Designing a minibinder against an archaeal flavin reductase-like protein

A phenylalanine projects from a loop of the target, offering its ring to any binder that can surround it. The target is a flavin reductase-like domain-containing protein from Candidatus Woesearchaeota, and the binder is a helical protein of 90 residues. Nothing here is measured: every structure and every effect of a swap is a computer prediction.

Target sequence: MSVVLTCRGNLKVFGVDKEKDLAVVVDFHSFASRNPLQYAVFLKKFSSAVDIIRNSNCFAINFAYIKGLPEEFDEFEKTECEKLDCPRLKGSDSWLECEVKHELDLGDYVLFVGSVLFES

Starting binder: NEEEEEEILKEFIKELKKEVKEFVKASDDDDDDEDKEYLKDKILRGFKAIVLFFSDNPEVLRKFKEFMEENSFLYIYYRSYAKNYKRFFR

Here is the predicted structure of the unmutated complex.
């Protein structure tokens, strides 16, 4: 089973902004709280997803039974989240929609902890 | 539009050239290998971000690929990292 983070937001490249969707296979992740329900993900600090999430303040976690995914990809079959302006994987029927509550710079990773606003 | 994005691409290439010049200068100084590794990671991040930025404009992205593949001094420094990202474009 793969855990895939999806996000939508402004990507800034050399001072120029454009809204992009991005999917990232997440190596390190866990539920972080039961009450309130929170989910933690660790992203490499130079991933474009970090910049996108900093601007959007939200992300989705997709639980998928797909192998062979690249680490990051922007072309995927997608549909929309129920509560958030964020894409989700069309082929996954199990997902979380998260609003960022905490962010910590850890070195080569950035931790995002999100409040779960929707659980499939 | 495509014409505006072509002009934006020209500016991104200019900025990448600056970063590559910084890397070449750091390599000549025989200083800390960690500084060289940081600059390599920064350049790779820039390359990845440019590809993502133009992913919805295939003509502009093709021009960026052509620029990288024409044996420019930028391509020499990106070569090992660019192979990994060609597979993710398609």
């Amino acid at each position: 089973m793969s855990v895939v983070l999806t996000c939508r937001g402004n990507l800034k490249v050399f001072g120029v902004d454009k809204e992009k969707d991005l999917a990232v296979v997440v190596d390190f992740h866990s539920f972080a709280s039961r009450n309130p329900l929170q989910y933690a993900v660790f992203l490499k600090k130079f991933s474009s997803a970090v910049d996108i999430i900093r601007n959007s303040n939200c992300f989705a976690i997709n639980f998928a039974y797909i192998k062979g995914l690249p680490e990051e990809f922007d072309e995927f079959e997608k549909t929309e989240c129920e509560k958030l302006d964020c894409p989700r994987l069309k082929g996954s029927d199990s997902w979380l929609e998260c609003e960022v509550k905490h962010e910590l710079d850890l070195g080569d990773y950035v931790l995002f902890v999100g409040s779960v606003l929707f659980e499939s | 539009n495509e014409e505006e994005e072509e002009e934006i691409l020209k500016e991104f290439i200019k900025e990448l050239k600056k970063e590559v010049k910084e890397f070449v200068k750091a390599s000549d100084d025989d200083d800390d290998d960690e500084d060289k590794e940081y600059l390599k990671d920064k350049i790779l991040r820039g390359f990845k971000a440019i590809v993502l930025f133009f992913s919805d404009n295939p003509e502009v992205l093709r021009k960026f690929k052509e620029f990288m593949e024409e044996n420019s001094f930028l391509y020499i420094y990106y070569r090992s990292y660019a192979k990994n990202y060609k597979r993710f474009f398609r």

That phenylalanine is the target's F14. In the starting model, F12, E15, L16 and E19 of the binder's first helix gather around it, while Y38, D41 and R45 of the second helix lie against another target ring, F46. Further along, the binder's L52 and F53 hydrogen-bond to the backbone at the target's K20 and K18. Each mutant is built on the running best and compared with it, beginning with this design.

Mutant 1. The swaps are E5→R and D56→S, and predicted affinity is much lower. In the starting design, E5 of the first helix forms a salt bridge with the target's K18, and D56, in the loop after the second helix, pairs with both K18 and K20. Neither replacement keeps a steady contact, and the binder shifts to a different pose. The target's lysines probably need an acidic partner, though the swaps cannot be judged separately.

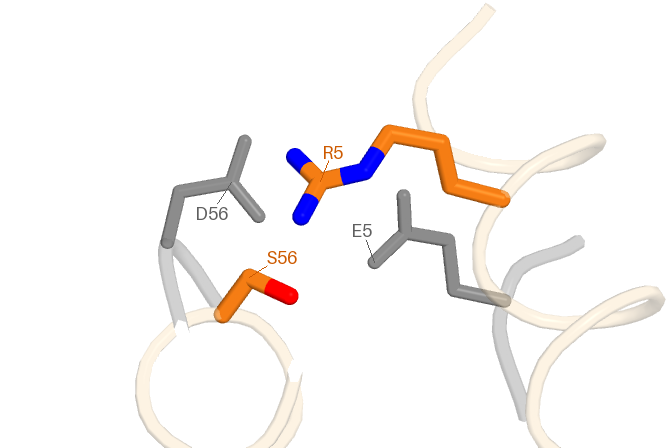
E5→R and D56→S, with the old binder laid onto the new pose, old side chains gray and new ones orange; target residues, blue in close-ups, are too distant to appear. Throughout, dashed lines are the polar contacts of just the one model drawn; the discussion ignores those that don't recur across predictions.

Mutant 2. With K48→R and F53→Y, both in the second helix, predicted affinity is essentially unchanged. K48 only grazes the target's E72, whereas arginine forms a salt bridge with it and hydrogen-bonds to the backbone of F46. Y53 does what phenylalanine did, resting on the target's V13, V16 and K18. Elsewhere the binder's A49 and I50 gain contact with V13 and F14, but the salt bridges from E5 to K18 and from D56 to K20 disappear. Gains and losses may simply cancel, and the starting design remains the running best.

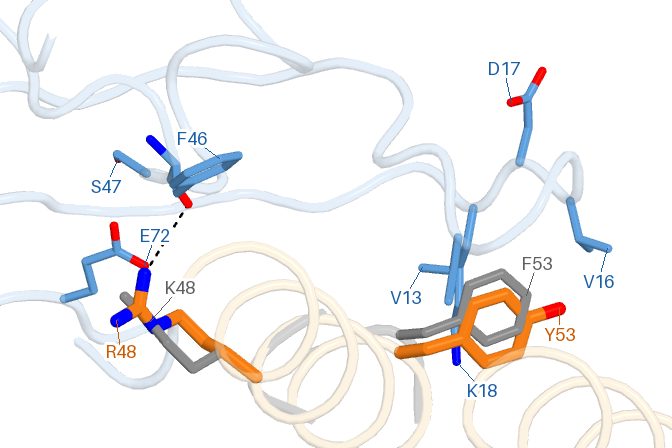
K48→R and F53→Y, with the target's V13, V16, K18, F46 and E72.

Mutant 3. Combining E19→I with S55→Y gives much lower predicted affinity. In the running best, E19 lies against the target's F14, and the loop residue S55 hydrogen-bonds to the target's K20 and D74. The mutant cannot be placed reliably on the target, so there are no new contacts to interpret. A tyrosine ring may be too large for the serine's place, but the isoleucine could also contribute.

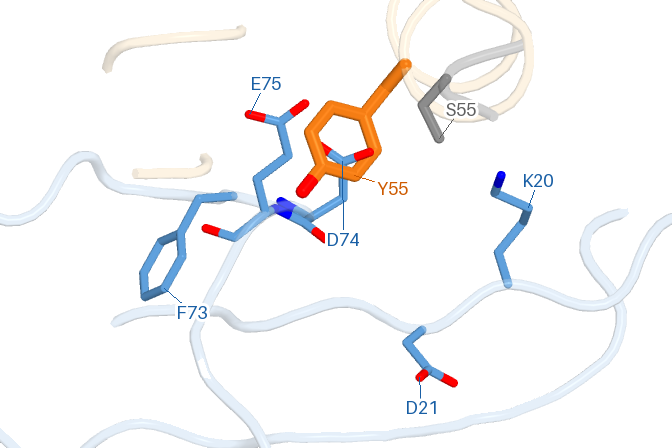
S55→Y laid onto the earlier design's pose, near the target's K20, F73, D74 and E75.

Mutant 4. Here K48→R and F53→Y return together with F88→Y, and predicted affinity is higher. F88, in the fourth helix, has no lasting contact with the target. Tyrosine adds a hydroxyl, and the residue now hydrogen-bonds to the side chain and backbone of the target's D74 and leans on E75. R48 pairs with the target's E71 as well as E72, while Y53 keeps the contacts of F53. Since only F88→Y separates this from mutant 2, it accounts for the gain in this background, probably by giving the acidic loop a hydrogen-bond donor. All three swaps enter the running best.

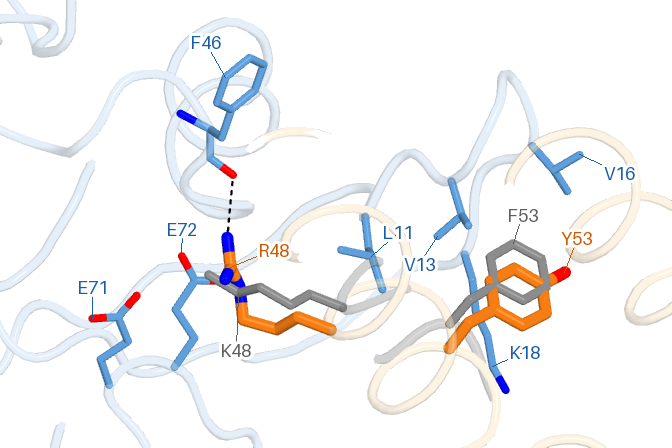
K48→R and F53→Y, with the target's V13, V16, K18, F46, E71 and E72.

Mutant 5. Predicted affinity is lower after S55→A and N84→M. Without a hydroxyl, A55 loses the hydrogen bonds to the target's K20 and D74 and only brushes them. In the fourth helix, methionine touches the target's P70 just as asparagine does. The binder's R48 also loses its salt bridge to E71. The missing hydroxyl is the likeliest cause, which would mean that small size alone is not enough at position 55.

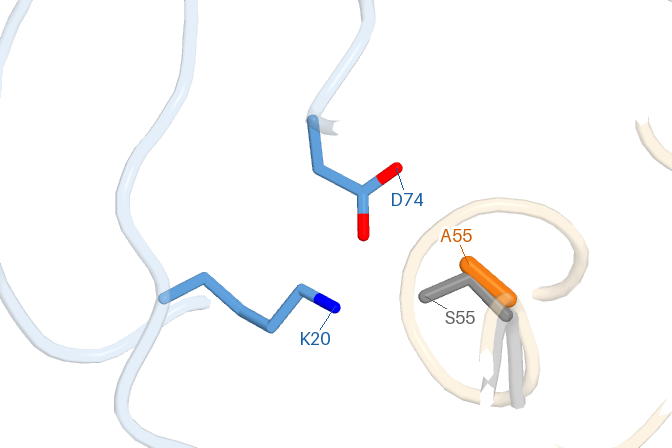
S55→A beside the target's K20 and D74.

Mutant 6. A49→L and I50→M change neighbors in the second helix, and predicted affinity falls sharply. Alanine touches the target's V13, and leucine reaches L11 as well, but methionine gives up the contact that I50 makes with F14. The first helix also changes its footing: I8 gains the target's V13 and V16 and E5 regains K18, while F12 loses those valines and E15 loses F14. Extra bulk at position 49 may disturb the fit around F14, as may the loss of the branched isoleucine.

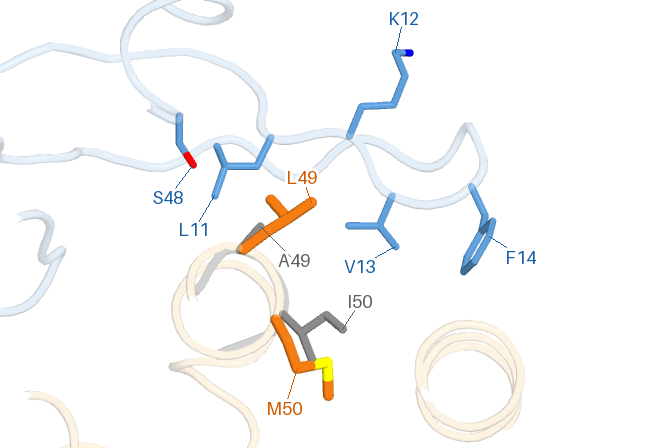
A49→L and I50→M, with the target's L11, V13, F14 and S48.

Mutant 7. For R45→V with S55→Y, predicted affinity is far lower. Valine in the second helix still touches the target's F46, but the nearby K42 no longer does, and R48 loses its pairing with the target's E71. Y55 lies against the target's K20 and D74 without the hydrogen bonds that serine makes. Together with mutants 3 and 5, this suggests that position 55 needs a hydroxyl close to the backbone, although each of those mutants carries a second swap.

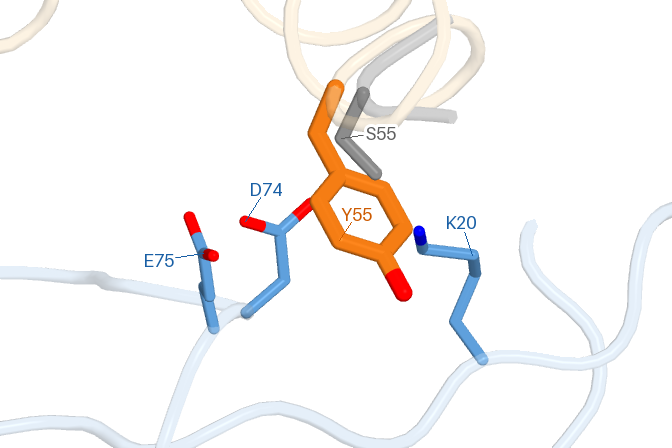
S55→Y, with the target's K20, D74 and E75.

Mutant 8. The swaps E19→L, R48→E and F89→L lower predicted affinity. Leucine at 19 keeps contact with the target's F14, and position 89, near the binder's end, has no steady partner before or after. The clearest change is at 48, where the salt bridges to the target's E71 and E72 and the hydrogen bond to the F46 backbone give way to a negative charge beside E72. Repulsion is a reasonable explanation, though the binder's L16, K42 and Y85 also lose contacts.

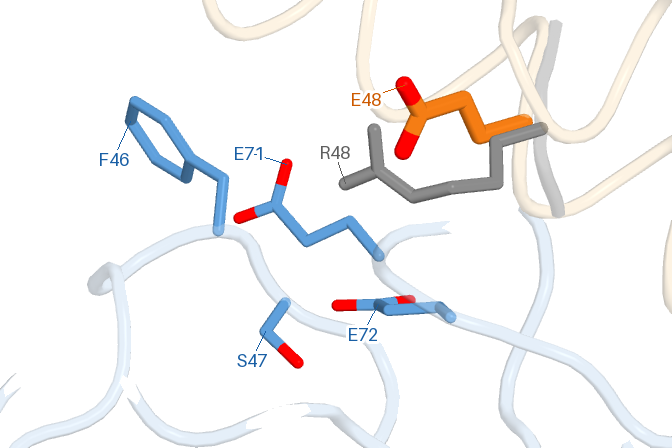
R48→E, with the target's F46, S47, E71 and E72.

Mutant 9. L16→M and I50→L are conservative swaps, and predicted affinity is much lower. The original residues reach the target's F14 from the first and second helices, and neither replacement stays in touch with it. The binder's D41 also leaves the target's F46. As in mutant 6, replacing I50 accompanies a large loss, so its shape may matter more than hydrophobicity alone.

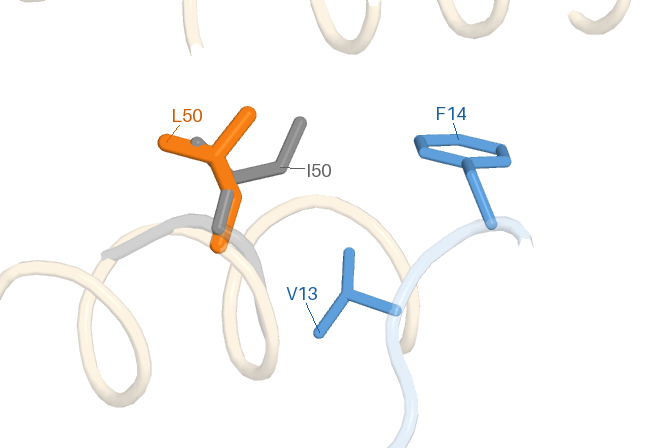
I50→L beside the target's V13 and F14.

Mutant 10. Making R45→N, L52→V and R87→A together brings a steep drop in predicted affinity. Asparagine still touches the target's F46. Valine retains the backbone hydrogen bond to K20 and the contact with D74, but exchanges the target's F73 for L11 and L22. Alanine removes the salt bridge between R87 of the fourth helix and the target's E75, and the binder's Y85 and Y88 lose their hold on P70 and the D74 backbone. The grip on the acidic loop seems to loosen, but no single swap can be blamed.

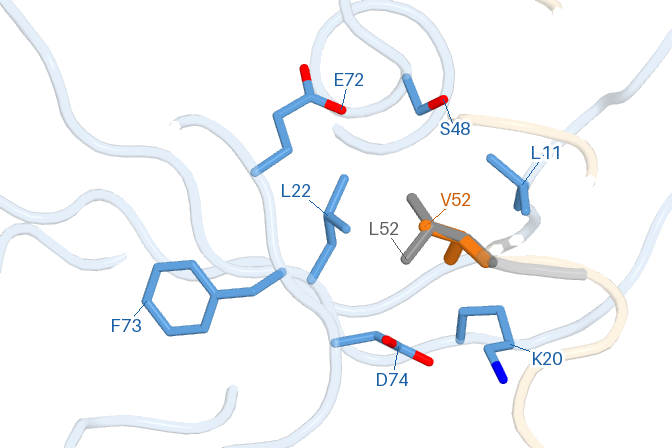
L52→V, with the target's L11, K20, L22, F73 and D74.

Mutant 11. With D41→E and A49→G in the second helix, predicted affinity is higher. Glutamate lies against the target's F46, as aspartate does. Glycine has no side chain, and the contact with the target's V13 fades to a light touch on V13 and L11. No added contact explains the gain. Perhaps glycine lets the helix sit closer, or the longer glutamate fits the ring better. Both swaps are carried into the running best.

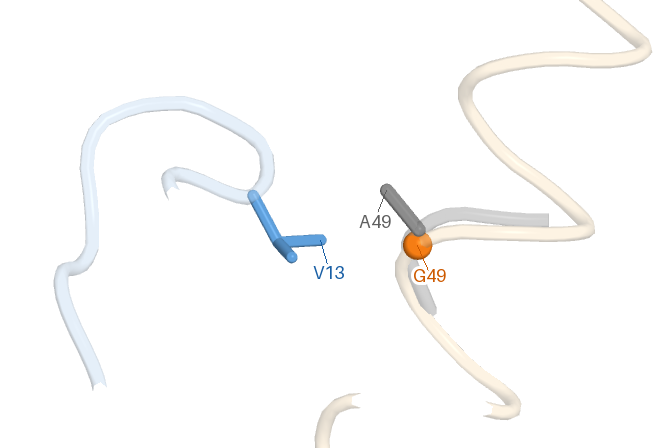
A49→G beside the target's V13.

Mutant 12. Next come E15→Y, E19→Y and G49→E, for which predicted affinity is lower. Both tyrosines meet the target's F14, as the glutamates do. E49 presses against the target's L11, V13 and S48 and hydrogen-bonds to the serine. Meanwhile the binder's L16 loses F14, and Y38 loses the target's K45. New contacts need not mean a better fit, and the larger side chains may be displacing their neighbors.

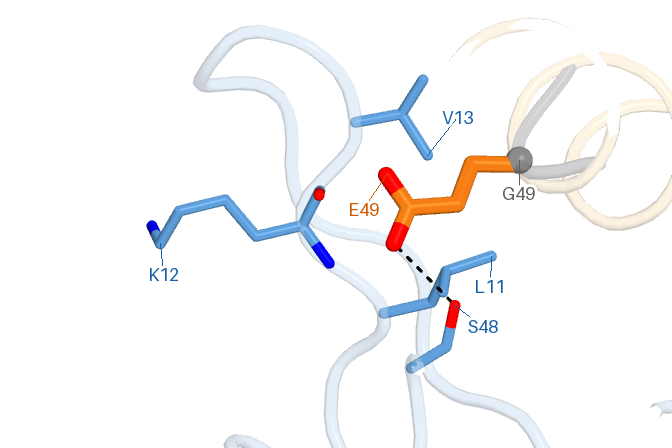
G49→E, with the target's L11, V13 and S48.

Mutant 13. R87→L and Y88→F, in the fourth helix, reduce predicted affinity. In the running best, R87 only skims the target's L69, P70 and E75, while Y88 hydrogen-bonds to D74 and to the backbone of D74 and E75. Neither new residue holds a steady contact, and the binder's Y85 also lets go of the target's P70 and E72. Although two residues change, the result agrees with mutant 4 in pointing to the hydroxyl of Y88.

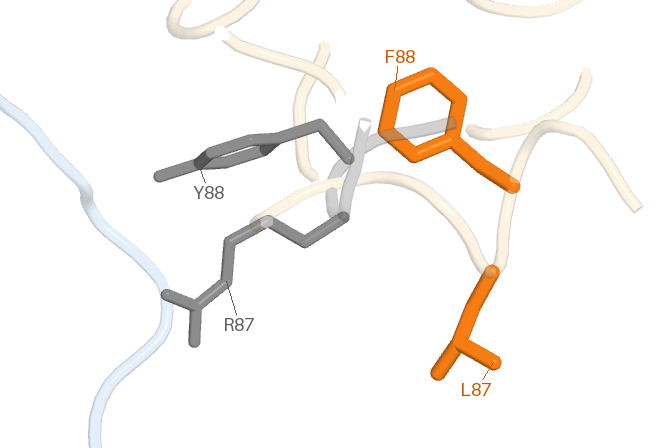
R87→L and Y88→F, with the old binder laid onto the new pose and no target residue near enough to draw.

Mutant 14. The swaps are E19→W, G49→Y and Y85→E, and predicted affinity is far lower. No dependable pose emerges, so only the old contacts can guide us. Tryptophan adds bulk beside the target's F14, and tyrosine needs room where glycine sits near L11 and V13. Glutamate replaces a ring that rests on the target's P70 and hydrogen-bonds to the E72 backbone, bringing negative charge to an acidic loop. Any of these could be responsible.

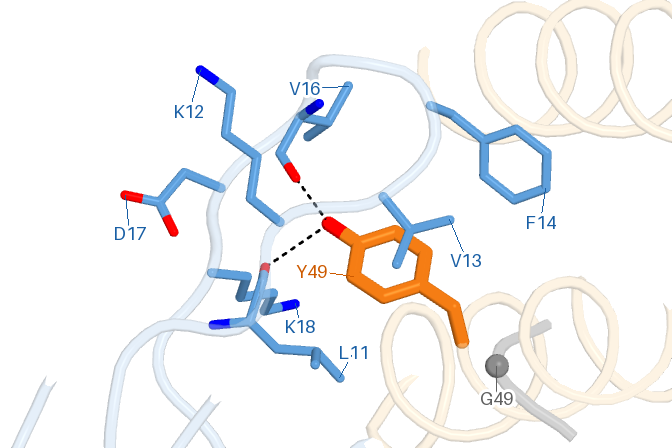
G49→Y, with the target's L11, V13, F14 and V16.

Mutant 15. Predicted affinity goes down with R48→I and L52→F. Phenylalanine keeps leucine's backbone hydrogen bond to the target's K20 and its contacts with F73 and D74, and spreads onto L22, S48 and E72. Isoleucine, however, cannot reproduce arginine's salt bridges to E71 and E72 or its hydrogen bond to the F46 backbone. As in mutant 8, losing the positive charge is a plausible cause, so the effect of F52 alone remains open.

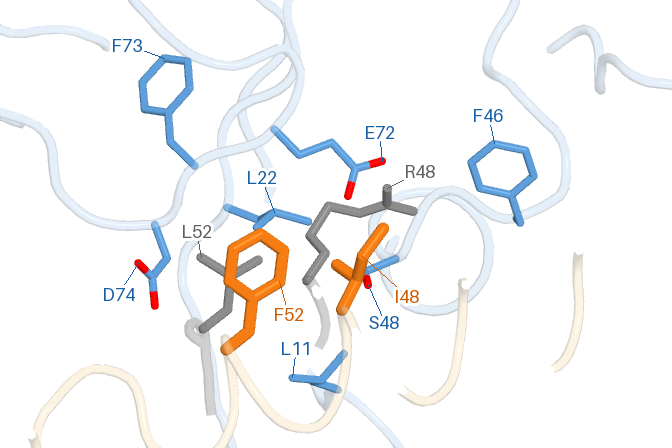
R48→I and L52→F, with the target's L22, F46, S48, E72, F73 and D74.

Mutant 16. The binder's F73→D and I76→K, both in the fourth helix, raise predicted affinity. Neither position has a steady target contact before or after, and the only interface change is that the binder's L16 leaves the target's F14. The contacts do not explain this result. Replacing hydrophobic residues with charged ones may act through the binder's own fold or surface. Both swaps are kept.

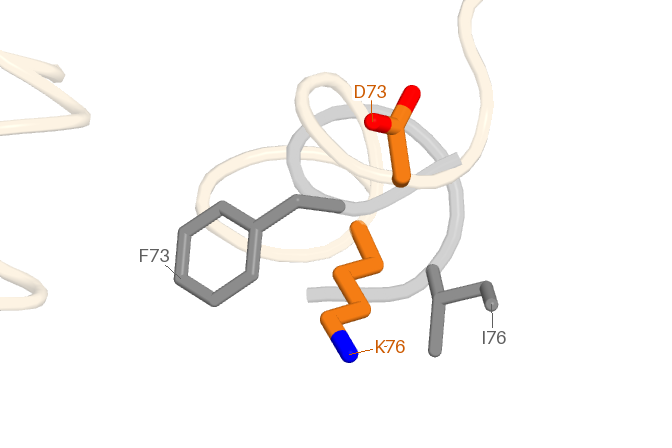
The binder's F73→D and I76→K, with no target residue close enough to be shown.

Mutant 16 is the best design overall, with a confidently modelled interface and much higher predicted affinity than the start. It carries D41→E, K48→R, A49→G, F53→Y, F73→D, I76→K and F88→Y.

Final binder: NEEEEEEILKEFIKELKKEVKEFVKASDDDDDDEDKEYLKEKILRGFRGIVLYFSDNPEVLRKFKEFMEENSDLYKYYRSYAKNYKRYFR

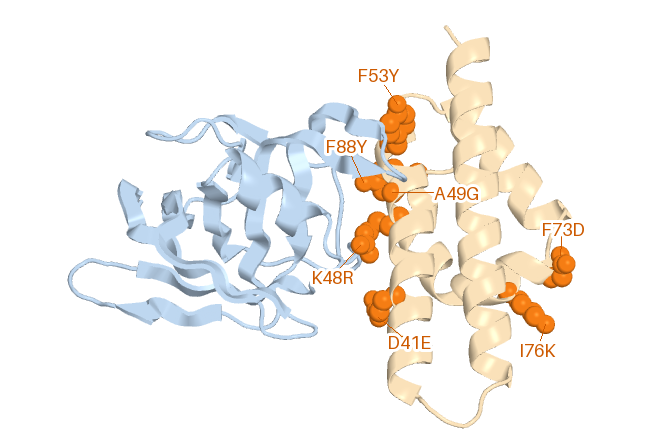
The final complex, with the target pale blue, the binder pale orange and side chains that differ from the start as orange spheres.

What does this target want? Most swaps come in groups, so the preferences are inferences. The predictions favor a close fit around both exposed rings. The binder's F12, E15, E19 and especially the branched I50 surround the target's F14, while Y38, E41, K42 and the long R45 cover F46. Along the target's strands, they favor a minimal residue at binder position 49, leucine at 52 and an aromatic ring at 53, with the last two holding the backbone at K20 and K18.

On the polar side, the predictions favor a small hydroxyl at binder position 55, between the target's K20 and D74, and an acid at 56 facing K18. The target's loop from P70 to E75 is best served by arginine at 48 and tyrosines at 81, 85 and 88, with the clearest evidence for Y88. They argue against bulk at 49 or 55, replacing I50, shortening R45, removing the hydroxyl at 55 or 88, and bringing negative charge up to the target's E71 and E72.